The target is a HutD-family protein from Prevotellaceae.

Target sequence: MKIIHQADYKTNTWKGGITRELYITPEGSSLSDRNFDVRISSAVIDLTSSDFSDFSGYKRYILPVEGRLTLFRDERKYELSPLEPFLFSGDEAVRSENSKGAIDFNVIFRADQQVEVKVVERAHADNEQTRTLLFAIDEIIVDGQRVGKHDSVLIDGGYTLEGKAIVVTFL

Starting minibinder sequence: MTELEKKQIEEAAAILDAFGDGKITFKEAIEKLKEVAKKYGMSIEELKEFLKENWTKISGYEDIDLDDVLKKLN

Predicted structure:
């Protein structure tokens, strides 16, 4: 397994806050080139309103990690539950509003990929063919190793998790 | 901030907004940013520095990455 510390995330400081890129695949791809399969990020958002970029051909999960997030799609309002993943198409016109300093978690993935996002307080996985990214909501233990709050772990194969984490499974 | 700087920021922001809205491709956005540099007599290195210094005024999208833009300007 590979532990990725917060200090080592690639960061983007933009008008509304700071976005940290936790993971992107394949190697050599980038968010802006739209040639990636899966991109995982977390942002601290200081603005109370923002728009999502167009990602035609992709799907997105978003969930609030801290603070409140509300999405507006087709003139409908969706108040997101804390730590509950919300899935939408990357080509939808979506605007968000949030409490100041909210922290979100985003997964953008090609529409032909199968990606599962869930929040757990413990997990055990035996599948040696599966790649998983774990994001520590609080300090967690993965295969006996301590992982700090908001650090991440990249795993190929099985694992044992104790503590609250976001689990991104590449199926 | 000078009136000139304000115009430069507004033009760069409009280009990135068009990319974020899906109206132009990333390649087209890069080409348009280079055209802004030529218009204002900036070298590519001066354009890069301008973007670094002003990114928080230019990009209103969390998922448009400054580093991606800088890499394409070489």
């Amino acid at each position: 397994m590979k532990i990725i510390h917060q200090a080592d995330y690639k960061t983007n400081t933009w008008k509304g806050g700071i976005t940290r890129e936790l993971y992107i695949t394949p190697e050599g791809s980038s968010l802006s080139d739209r040639n990636f399969d899966v991109r995982i990020s977390s942002a601290v958002i200081d603005l109370t309103s923002s728009d999502f970029s167009d990602f035609s051909g992709y799907k997105r999960y978003i969930l609030p990690v801290e603070g409140r997030l509300t999405l507006f799609r087709d003139e409908r309002k969706y108040e997101l539950s804390p730590l509950e993943p919300f899935l939408f198409s990357g080509d939808e016109a979506v605007r968000s509003e949030n409490s100041k300093g909210a922290i979100d978690f985003n997964v953008i993935f090609r529409a032909d990929q199968q990606v599962e996002v869930k929040v757990v307080e413990r997990a055990h996985a035996d599948n040696e063919q599966t790649r998983t990214l774990l994001f520590a909501i609080d300090e967690i233990i993965v295969d006996g190793q301590r992982v700090g709050k908001h650090d991440s772990v990249l795993i190929d194969g099985g694992y044992t998790l104790e503590g609250k984490a976001i689990v991104v499974t590449f199926l | 901030m000078t009136e000139l700087e304000k115009k430069q920021i507004e033009e760069a922001a409009a280009i990135l907004d068009a990319f974020g809205d899906g109206k132009i491709t990333f390649k087209e956005a890069i080409e348009k940013l280079k055209e802004v540099a030529k218009k204002y007599g900036m070298s590519i290195e001066e354009l890069k520095e301008f973007l670094k210094e002003n990114w928080t005024k230019i990009s209103g999208y969390e998922d448009i990455d400054l580093d991606d833009v800088l890499k394409k300007l070489n």

Nothing here has been measured: all structures and all effects on binding are computed predictions.

## Round 1: D63I

Binder loop residue D63 hydrogen-bonds to target S53, rests against target F55 and forms a salt bridge with target R60. The model suggests that D63I leaves affinity lower than before, so the starting sequence remains the working design. The variant cannot be placed reliably on the target. Isoleucine's side chain can make neither polar interaction, which may explain the loss.

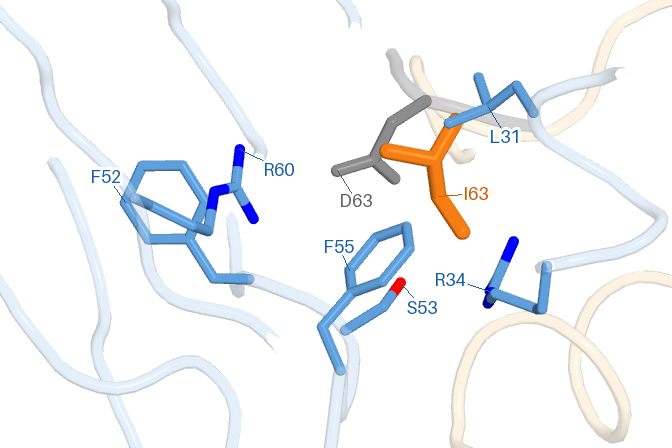
D63I near target S53, F55 and R60, with the old side chain gray, the new one orange and target residues blue. Here and below, any dashes link polar atoms that lie close in one sampled model; the text counts only contacts that most of the models share.

## Round 2: E62L

In the same loop, E62 lies against target W14, hydrogen-bonds to target N106, makes a backbone hydrogen bond with target T19 and sits near the like-charged target D104. The model says E62L weakens the interface, and it is dropped. No dependable binding arrangement emerges. Glutamate's polar contacts probably outweigh any repulsion it causes.

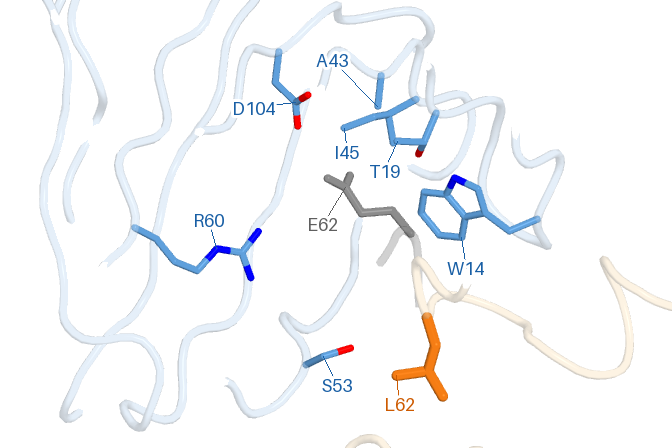
E62L, laid onto the earlier design's pose, with target W14, T19 and D104.

## Round 3: D63T

D63T replaces the aspartate that contacts target S53, F55 and R60. Compared with the working design, it is predicted to roughly preserve affinity, and D63 stays. Threonine keeps the S53 hydrogen bond and F55 contact, adding contact with target L31 and a backbone hydrogen bond with target R34. A small polar residue seems sufficient, with new contacts perhaps offsetting the lost salt bridge.

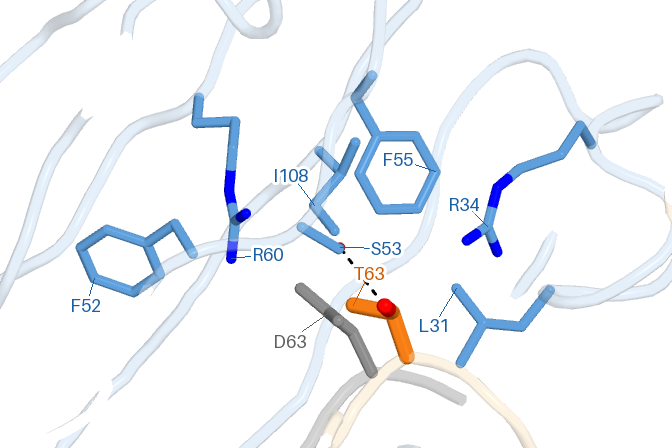
D63T with target L31, R34, S53, F55 and R60.

## Round 4: D68K

D68, in binder helix 4, sits against target S32 and hydrogen-bonds to its side chain and backbone. The model suggests that D68K leaves affinity far lower, and it is discarded. The variant has no trustworthy placement. Lysine is longer, oppositely charged and unable to accept hydrogen bonds through its side chain, so it probably cannot hold S32 as aspartate does.

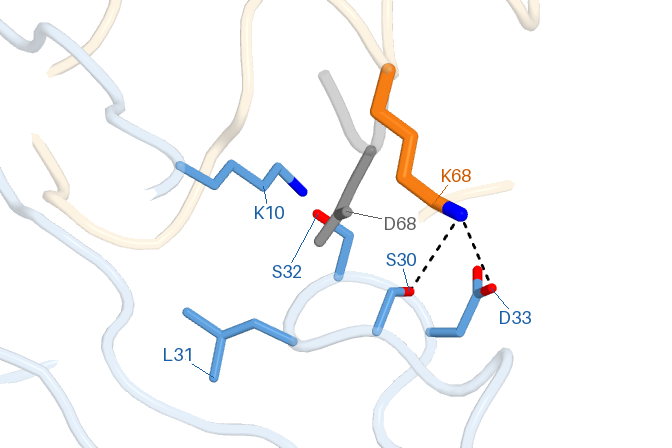
D68K with target K10, S32 and D33.

## Round 5: T56D

Binder loop residue T56 leans on target T13 and W14. The model says T56D strengthens the interface, and it enters the working design. Aspartate only grazes target T13, W14 and K15, while binder D65 gains a salt bridge with target R39. Negative charge near K15 or a shift in the loop may help, but the local contacts offer no clear explanation.

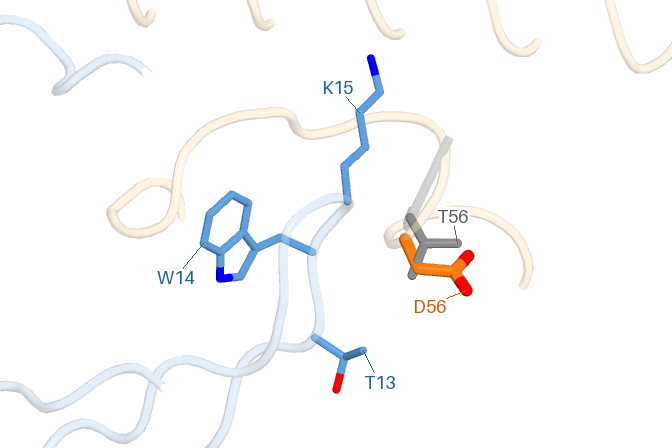
T56D with target T13, W14 and K15.

## Round 6: G60N

G60, in the binder loop, only brushes target W14, K15 and S50. G60N is predicted to leave affinity about the same, so glycine stays. Asparagine lies against target K15 and forms both side-chain and backbone-to-backbone hydrogen bonds with target D51. Added contacts need not bring a net gain, possibly because polar groups must give up water to make them.

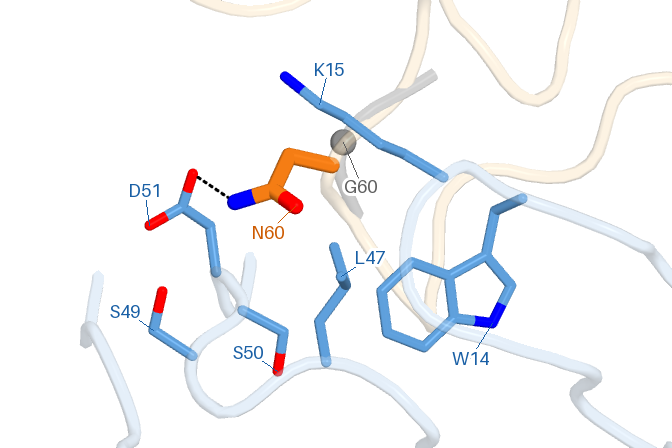
G60N with target W14, K15, S50 and D51.

## Round 7: F19I

F19, in binder helix 1, presses against target S32 and R34. The model suggests that F19I leaves affinity much lower, and F19 is retained. No reliable complex is obtained. A flat ring can lie along an arginine side chain, and the shorter, branched isoleucine probably cannot cover the same surface.

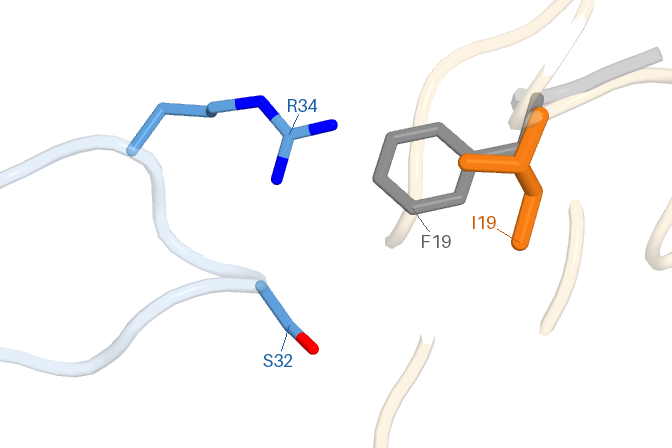
F19I with target S32 and R34.

## Round 8: D21R

D21, also in helix 1, makes only glancing contact with target D54. According to the model, D21R strengthens the interface, and it joins T56D in the working design. Arginine forms a salt bridge with target D51. The likely benefit is the exchange of negative for positive charge beside an acidic stretch of the target.

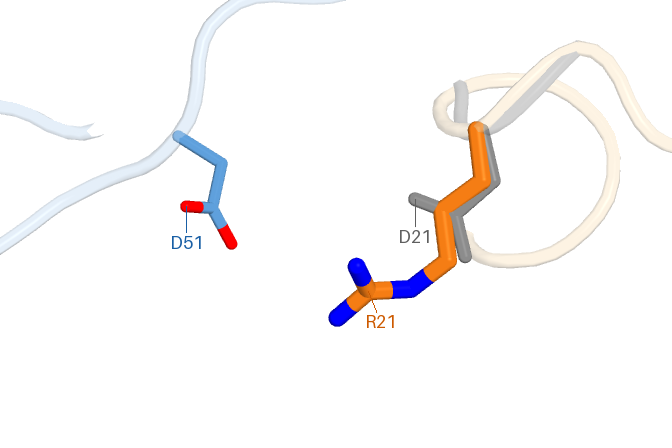
D21R with target D51.

## Round 9: R21K

R21K replaces the binder arginine paired with target D51. The substitution is predicted to roughly preserve affinity, and R21 stays. Lysine lacks the salt bridge and merely skims target D54. This suggests that the charge at position 21 matters more than that particular pairing.

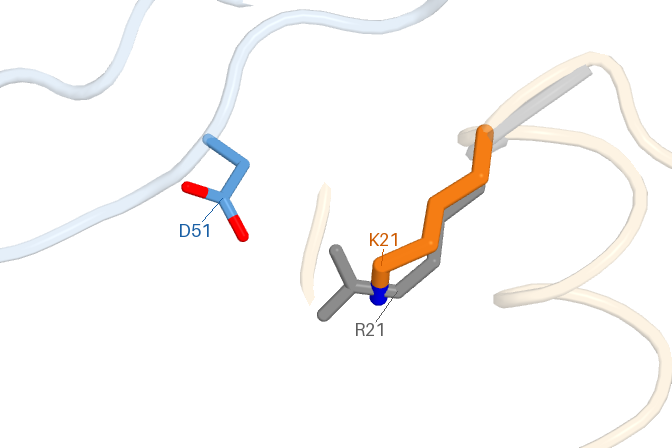
R21K with target D51.

## Round 10: G20N

G20, in binder helix 1, shares a backbone-to-backbone hydrogen bond with target D54. The model suggests that G20N leaves affinity far lower, so it is set aside. Asparagine keeps that bond and also touches and hydrogen-bonds to target S53. However, binder E62 rearranges, losing contact with target A43 and N106. Making room for a side chain here may disturb the seating of the binder loop.

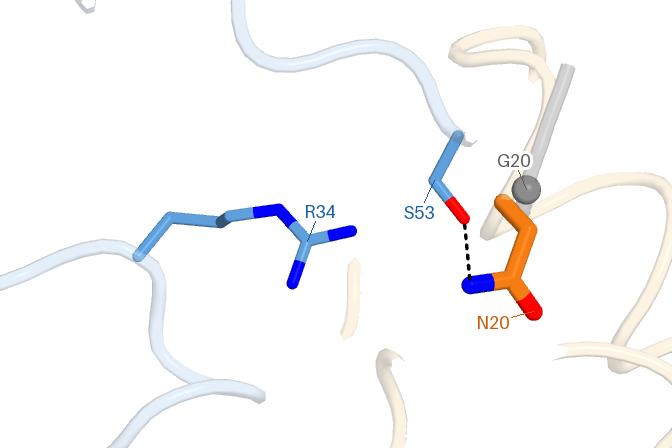
G20N with target R34 and S53.

## Round 11: W55L

Binder loop residue W55 hydrogen-bonds to target N12 and rests on target W14. The model says W55L weakens the interface, and W55 is kept. Leucine contacts target T13 instead, and the salt bridge from binder D65 to target R39 is among the contacts lost elsewhere. Tryptophan probably suits this site because it combines a broad ring with a hydrogen-bond donor.

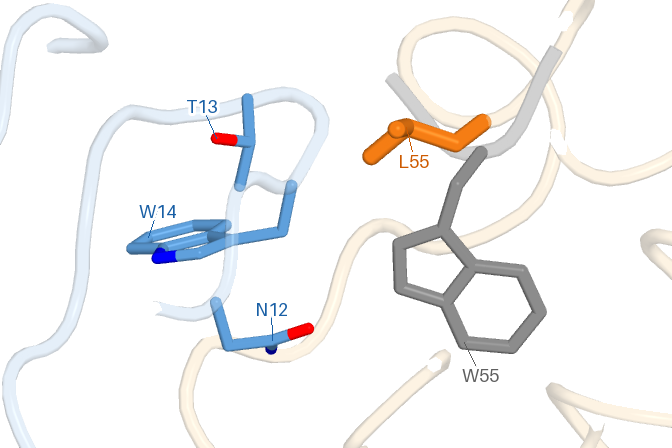
W55L with target N12, T13 and W14.

## Round 12: G60N with R21 present

Binder G60 lightly touches target W14 and K15 in a working design that now carries R21. Here G60N is predicted to enhance affinity, and it is carried forward. Asparagine makes the same contacts with target K15 and D51 as in round 6. Binder E62 gains a backbone-to-backbone hydrogen bond with target D51 and contact with target F52, while binder R21 loses its salt bridge.

The backgrounds in the two rounds differ only at position 21, so the predicted value of one substitution depends on another. Perhaps target D51 is easier to engage without binder D21 nearby.

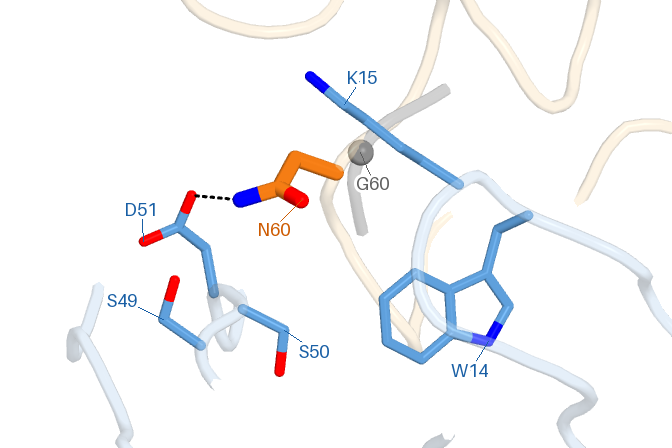
G60N with target K15, S49, S50 and D51.

## Round 13: N60S

Binder N60 touches target K15 and bonds to target D51 through both backbone and side chain. The model suggests that N60S leaves affinity lower, so N60 remains. Of those contacts, serine retains only the backbone hydrogen bond. It is probably too short to reproduce the others.

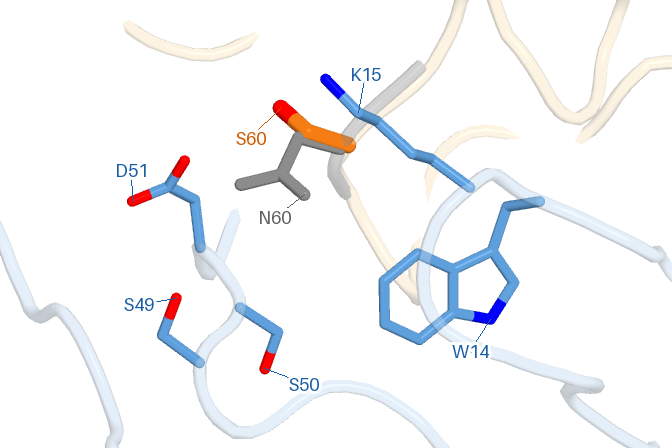
N60S with target K15 and D51.

## Round 14: D56T

D56T restores the binder's original threonine where aspartate grazes target T13, W14 and K15. The model says the interface stays about as strong, and D56 is kept. Threonine again settles against T13 and W14, and binder D65 gains a salt bridge with target K10. The advantage seen in round 5 thus appears to depend on the surrounding sequence.

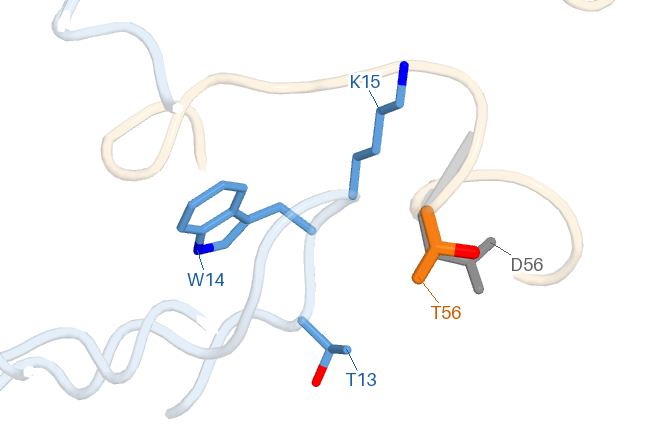
D56T with target T13, W14 and K15.

## Round 15: Y61N

Binder loop residue Y61 lies across target D51, F52 and S53. Compared with the working design, Y61N is predicted to reduce affinity greatly, and it is not adopted. Asparagine makes only a hydrogen bond to target S53, and binder N60 loses its bonds to target D51. The ring probably both covers the target surface and positions its neighbour, roles that salt bridges gained elsewhere do not replace.

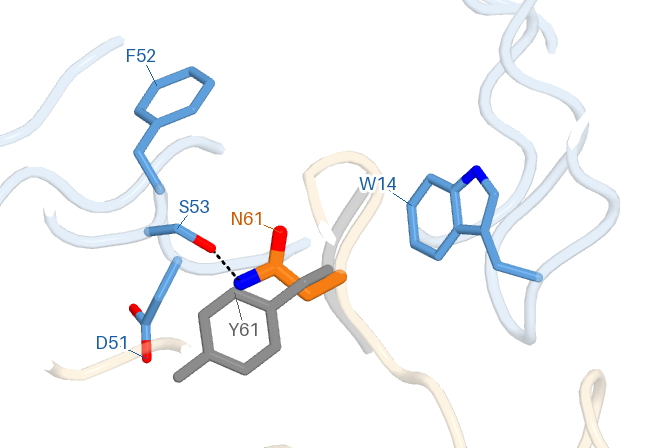
Y61N with target D51, F52 and S53.

## The final design

The best design is that of round 12, D21R+T56D+G60N. It is predicted to bind far better than the starting design, with a confidently modelled interface.

Final sequence: MTELEKKQIEEAAAILDAFGRGKITFKEAIEKLKEVAKKYGMSIEELKEFLKENWDKISNYEDIDLDDVLKKLN

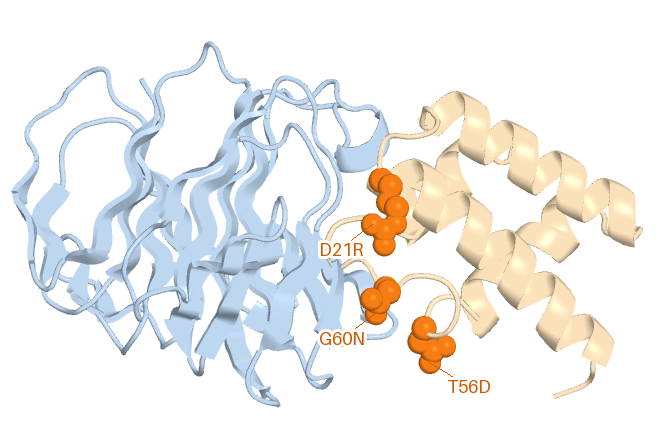
The final complex, with the target pale blue, the binder pale orange and side chains that differ from the start as orange spheres.

## What this target wants

The predictions favor an interface carried by the binder loop around positions 55 to 63, supported by helices 1 and 4. They favor aromatic side chains at binder positions 19, 55 and 61, and glycine at 20. The preferred polar residues are glutamate at 62, aspartate or threonine at 63 to bond with target S53, and aspartate at 68 to hold target S32.

Near target D51 and D54, the predictions favor arginine or lysine at binder position 21 and, with arginine there, asparagine at 60. In that setting, position 56 accepts aspartate or threonine.

They argue against replacing the aromatic rings with smaller side chains, putting aliphatic residues at 62 or 63, adding bulk at 20, shortening N60 or reversing the charge at 68.